Engineer: The target is a Burkholderiaceae protein containing a transcriptional coactivator p15 (PC4) C-terminal domain: MTAKKIAHQGKAQAGRNDTANSSSDTEYLVRFLDAVKNASERLRVDLKTYRGNTYIDIRVWYVDAAGQYHPSSKGVMLKPTLAPELLRGIALAAQSFDPKGAA

The starting nanobody, numbered sequentially, is: QVQLVESGGGLVQAEGSLRLSCLVSGDVGIILILGWYRQAPGKQREFVARIIGKDRIEYADSVRGRFTISKDNSKKTLYLQMGSLQPEDTAVYYCRLISEKDYWGQGTQVTVSS

Modelled complex:
């Protein structure tokens, strides 16, 4: 079995004037969502590590006067093992706004 | 009890090729990221390449087009095919596995002679 070459796109991630936590305790690894919440805030979903443990971070980020985004206190860090249950909950909630799918 | 064991490093002449392997053993749970990092003497460890989730691949600019990351889930092995090697690629190469926890291998030395 030959290893499959995956030369998919390289993606310039994070670094859109972001101020990631530069502490040795925290590393933001991957951004999965970066949605506009309002003129000064973004809703982000990131994978991050903190003291050797991995979390999915769902959080509001705010922009400063210099145009750099910082994480706010509005958010949650969850263990990755909770992601399937959260997705199920979100899917069920979203379904309740679709009259054709509702019983 | 998770172990990451790198192999395939060594001495190679400039413009040569090497393939690194990283064997993953133990109960890692859900794997979120598999990747390669490197550290040259006197420098900070730097990102080289990674696979995020099922099939999202990212490369550092310095290696894009020369290195190819891949995995074989049946063998629990991550690969880094390194081509067009230059002396500045000389470093200890580390495998990294990110699941619920953040795991590192012990590294394998790659030395590229001019």
């Amino acid at each position: 079995m030959t290893a499959k070459k995956i030369a998919h796109q390289g993606k310039a991630q994070a670094g859109r004037n972001d101020t990631a936590n530069s502490s040795s305790d925290t590393e933001y690894l991957v951004r999965f969502l970066d949605a506009v919440k309002n003129a000064s805030e973004r809703l982000r979903v990131d994978l991050k590590t903190y003291r050797g443990n991995t979390y999915i971070d769902i959080r509001v980020w705010y922009v400063d006067a210099a145009g750099q985004y910082h994480p706010s206190s509005k958010g949650v860090m969850l263990k990755p093992t909770l992601a399937p249950e959260l997705l199920r909950g979100i899917a069920l909630a979203a379904q309740s706004f679709d009259p054709k799918g509702a019983a | 009890q998770v172990q990451l064991v790198e192999s395939g490093g060594g001495l190679v002449q400039a413009e040569g090729s090497l393939r690194l392997s990283c064997l993953v053993s133990g109960d890692v749970g859900i794997i979120l990221i598999l990747g390669w990092y490197r550290q040259a003497p006197g420098k900070q460890r730097e990102f080289v390449a990674r696979i995020i989730g099922k099939d999202r691949i990212e490369y550092a600019d310095s290696v894009r087009g020369r290195f190819t990351i891949s995995k074989d889930n049946s063998k629990k092995t991550l690969y880094l095919q390194m081509g067009s090697l230059q002396p500045e690629d000389t470093a200890v190469y580390y495998c990294r596995l990110i699941s619920e926890k953040d795991y590192w291998g012990q590294g394998t030395q790659v030395t590229v002679s001019s």

Analyst: Every structure and outcome here comes from computational prediction, not measurement.

Engineer: Do the binder replacements S99A and D102R improve binding?

Analyst: Yes, predicted binding improves, in a different pose. Ala99 keeps serine's backbone hydrogen bond to target Thr54. Asp102 lay against target Thr49 and bonded to Gly52's backbone; Arg102 loses the Gly52 bond but hydrogen-bonds to Thr49 and forms a salt bridge with target Glu27. That charge pairing may help, though neither replacement is isolated. This mutant becomes the parent sequence.

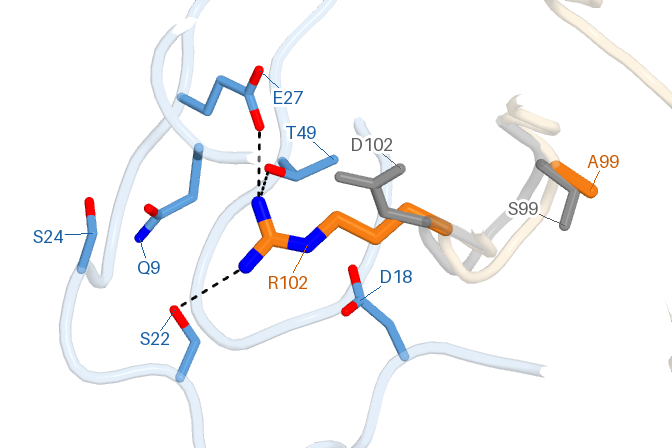
D102R and S99A near target Glu27 and Thr49, with old side chains gray, new ones orange and target residues blue. These views use one predicted model apiece and draw its polar contacts as dashes; the text goes by what most predictions agree on, which may be fewer bonds.

Engineer: True or false: R50F with Y103W would cost some binding.

Analyst: True, predicted binding falls sharply, and no reliable pose emerges. In CDR2, Arg50 hydrogen-bonds to the backbone of target Leu29, which phenylalanine's side chain cannot do. Binder Tyr103 had no consistent contact to lose.

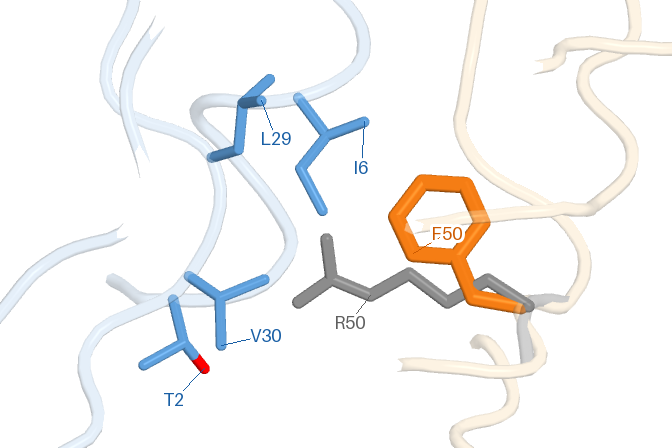
R50F overlaid on the parent pose near target Leu29 and Val30.

Engineer: I need a binder at least as good as the parent sequence. Does I30V with R50I clear that bar?

Analyst: No, it is predicted to fall far short, with no convincing placement. Ile30 in CDR1 only grazes target Thr81, so I suspect position 50, where isoleucine cannot supply the bond to target Leu29.

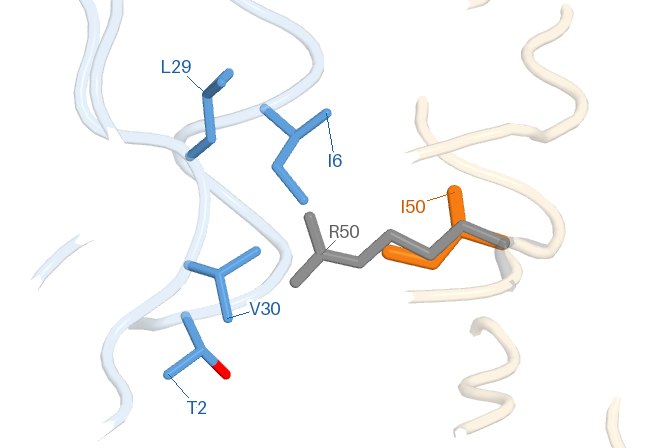
R50I overlaid on the parent pose near target Leu29 and Val30.

Engineer: Does R50V with Y103N leave affinity intact?

Analyst: No, predicted affinity drops steeply and the pose becomes uncertain. Valine lacks arginine's reach and its hydrogen-bond donors for target Leu29, although the accompanying replacement could contribute.

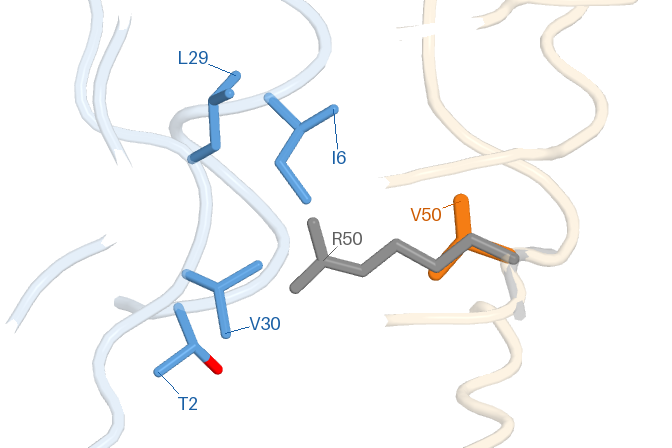
R50V overlaid on the parent pose near target Leu29 and Val30.

Engineer: I'm curious whether R50E with R96H holds the target more firmly.

Analyst: No, far less firmly in the prediction, with no settled pose. Besides Arg50's bond, this puts at risk the salt bridge from CDR3's Arg96 to target Glu27 and its hydrogen bond to target Ile6's backbone. Histidine is shorter and mostly uncharged, so either replacement could be responsible.

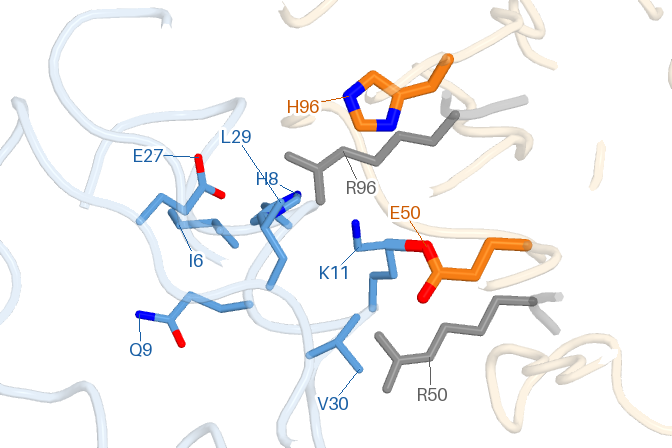
R50E and R96H near target Ile6, Glu27 and Leu29.

Engineer: Sort L32I with Y103N: stronger binder, weaker binder or no change.

Analyst: A much weaker binder is predicted, without a dependable pose. Leu32 in CDR1 rests against target Leu47, Thr54 and Pro80. Isoleucine branches closer to the backbone and may fit poorly there, but Y103N also appeared in an earlier losing mutant.

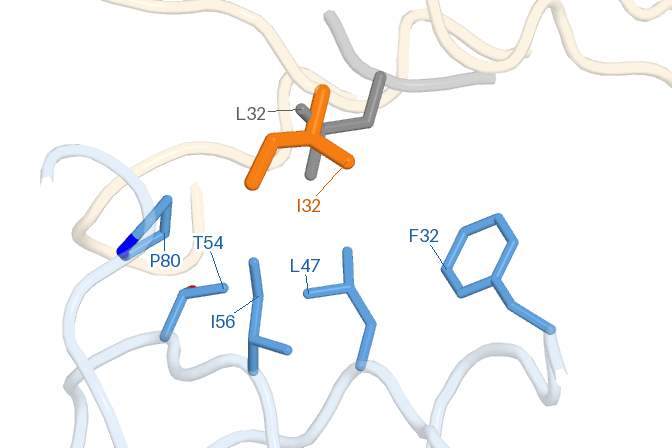
L32I near target Leu47, Thr54 and Pro80.

Engineer: Does V28P with K101R improve binding?

Analyst: No, modelled binding is far worse, and the binder cannot be placed reliably. Lys101 in CDR3 hydrogen-bonds to target Asn53, while Val28 makes no lasting contact. Proline might distort CDR1, or arginine might disturb that bond; this pair cannot tell us which.

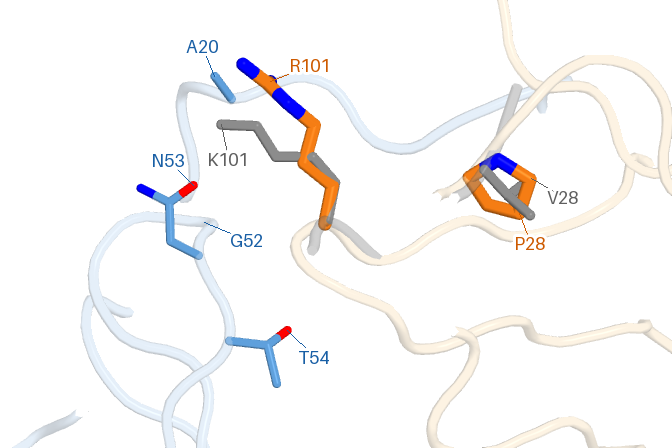
K101R and V28P overlaid on the parent pose, with target Gly52, Asn53 and Thr54.

Engineer: True or false: R50F alone would cost some binding.

Analyst: True, the predicted loss is large, again without a credible pose. This replacement is therefore enough by itself, which supports the inference that Arg50's bond to target Leu29 anchors the binder.

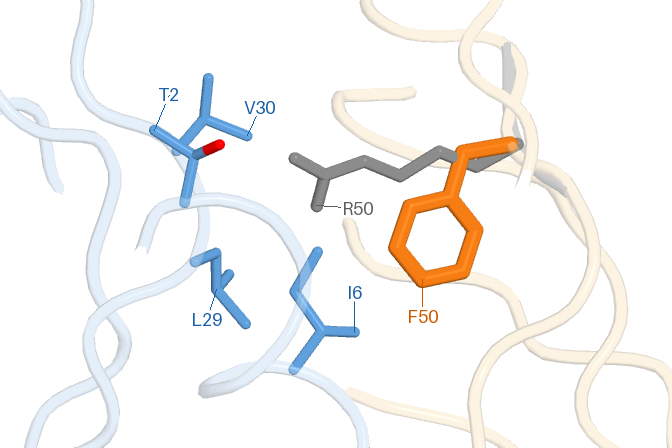
R50F alone, overlaid on the parent pose near target Leu29 and Val30.

Engineer: Does R50E with E100K at least match the parent sequence?

Analyst: No, it falls far short in the prediction, leaving the pose unresolved. Glu100 in CDR3 bonds to target Thr54 through its backbone, which lysine could in principle preserve. Losing Arg50 may be explanation enough, so this says little about position 100.

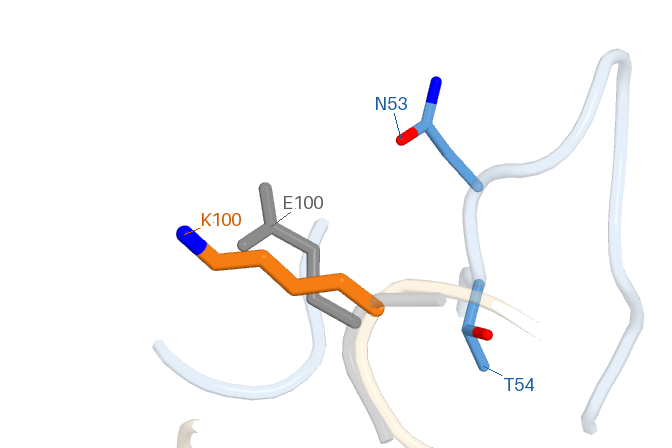
E100K overlaid on the parent pose near target Asn53 and Thr54.

Engineer: Does E100D leave affinity intact?

Analyst: Predicted affinity actually increases. The shorter Asp100 keeps the same backbone bonds to target Thr54, so its own contacts don't explain the gain. The pose shifts: binder Arg102 gains a backbone bond with target Gly52, while binder Leu32 leaves Thr54 and Lys101 loses its bond to Asn53. This is the new parent sequence.

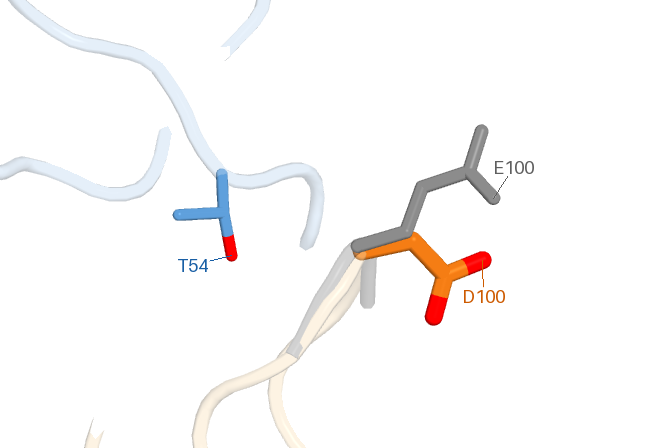
E100D beside target Thr54, with the old binder overlaid on the new pose.

Engineer: Is the target held more firmly with I33V and K101F?

Analyst: No, it is expected to be held far less firmly, with no trustworthy pose. Ile33 in CDR1 nestles against target Leu29 and Leu47, and the smaller valine may leave a gap. Lys101 only brushes target Gly52, Asn53 and Thr54, but a ring might suit that polar turn poorly.

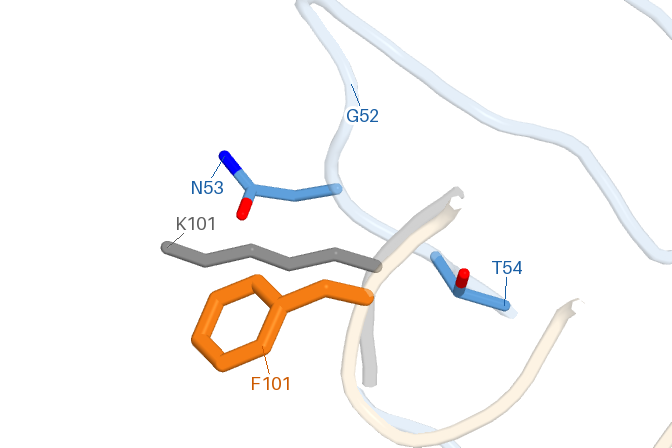
K101F overlaid on the parent pose near target Gly52, Asn53 and Thr54.

Engineer: Which bin does K101Y go in: stronger, weaker or unchanged?

Analyst: Much weaker, by prediction, and no clear pose remains. Lysine's light contact with target Gly52 through Thr54 hardly explains so large a loss. Both aromatic mutants suggest that this position needs flexibility or positive charge.

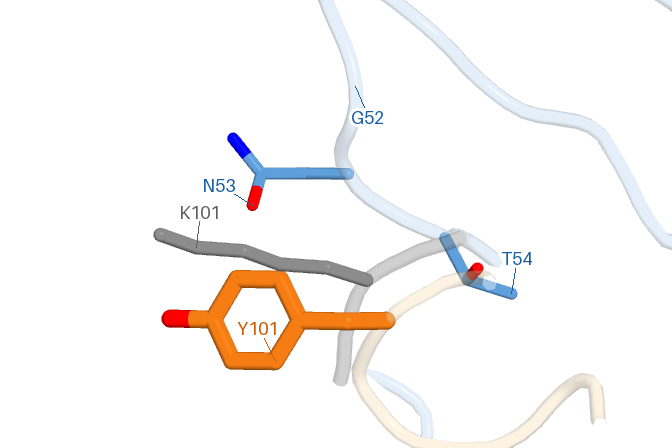
K101Y near target Gly52, Asn53 and Thr54.

Engineer: Does Y59F with K101R improve binding?

Analyst: Yes, computed binding improves as the pose shifts. Arg101 settles against target Gly52, which lysine only skimmed. In CDR2, Tyr59 grazed target Arg16, and Phe59 has no regular contact. Neither gets sole credit, but arginine's earlier poor showing may reflect V28P or the different parent. Both replacements join the parent sequence.

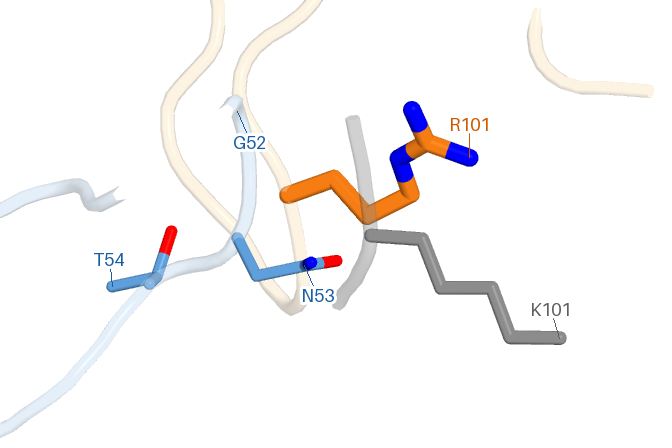
K101R near target Gly52, Asn53 and Thr54.

Engineer: True or false: I33T with E58N would cost some binding.

Analyst: True, a large loss is predicted, with no well-defined pose. Threonine puts a smaller, polar side chain where Ile33 meets target Leu29 and Leu47. Binder Glu58 scarcely reaches target Thr2, making position 33 the likelier cause.

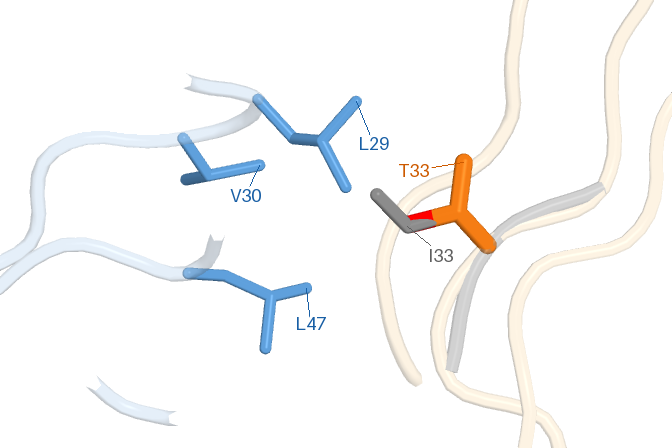
I33T overlaid on the parent pose near target Leu29, Val30 and Leu47.

Engineer: Is A99S with R101K at least as good as the parent sequence?

Analyst: No, it is predicted to fall short, in a shifted pose. Ser99 retains the backbone bond to target Thr54, but Lys101 trades arginine's packing against target Gly52 for glancing contacts. That fits a preference for arginine, though serine may contribute.

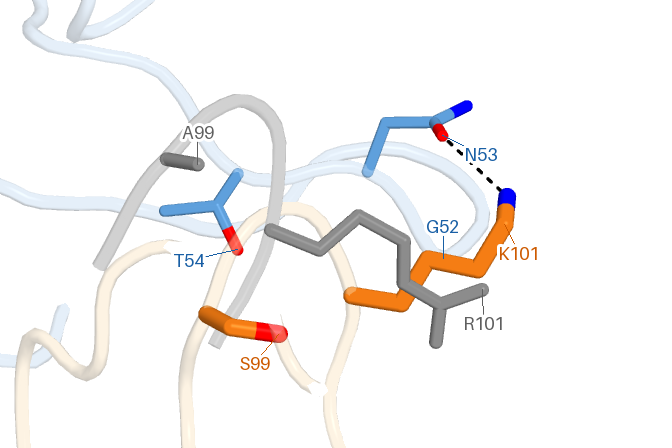
R101K and A99S near target Gly52, Asn53 and Thr54.

Engineer: Does L32Y with K54E leave affinity intact?

Analyst: Modelled affinity actually rises, and the pose shifts. Binder Leu32 now lies only against target Leu47, whereas Tyr32 reaches Pro80 too. Aromatic rings pack well against proline, a plausible source of the gain. Binder position 54 makes no stable contact either way, but its charge reversal could matter. Both replacements are kept.

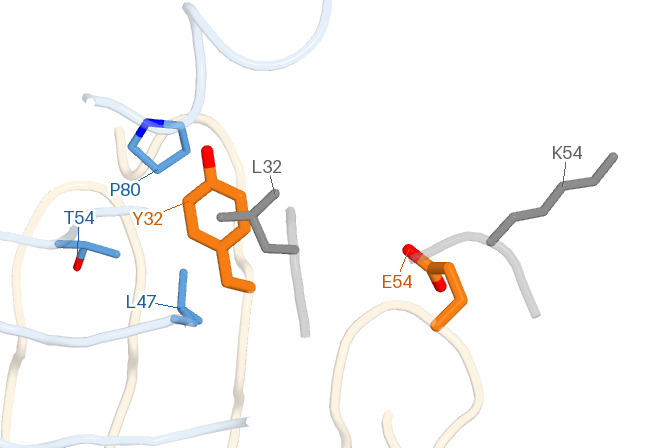
L32Y and K54E, with target Leu47, Thr54 and Pro80.

Engineer: Which design is best overall?

Analyst: That mutant, carrying L32Y, K54E, Y59F, S99A, E100D, K101R and D102R. It is predicted to bind far better than the start, with moderate confidence in its interface: QVQLVESGGGLVQAEGSLRLSCLVSGDVGIIYILGWYRQAPGKQREFVARIIGEDRIEFADSVRGRFTISKDNSKKTLYLQMGSLQPEDTAVYYCRLIADRRYWGQGTQVTVSS

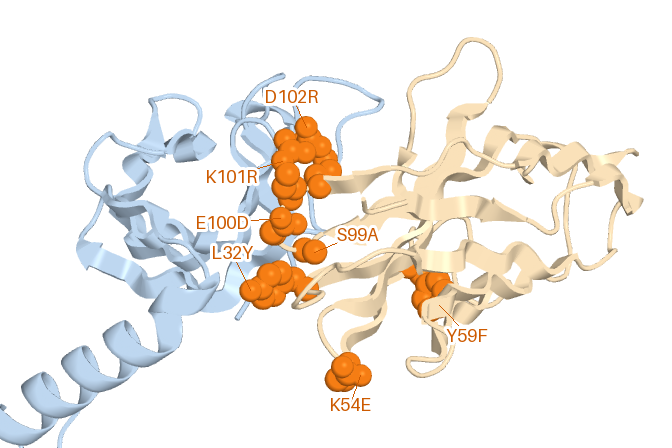
The final complex, with the target pale blue, the binder pale orange and side chains that differ from the start as orange spheres.

Engineer: What does this target want from a binder?

Analyst: The predictions favor hydrophobic cover for target Leu29, Val30, Leu47 and Pro80, supplied by the binder's Tyr32, Ile33, Ile52 and Ile98. They favor keeping binder Arg50 for the Leu29 backbone and Arg96 for the Glu27 salt bridge.

In CDR3, they favor Ala99 and Asp100 bonding through their backbones to target Thr54, Arg101 against Gly52, and Arg102 bonding to Thr49 and Gly52; Arg102's early salt bridge does not persist.

They most clearly disfavor losing Arg50 or putting an aromatic ring at binder position 101. Smaller side chains at 33, isoleucine at 32, histidine at 96 and proline at 28 also look risky, though each appears only alongside another replacement.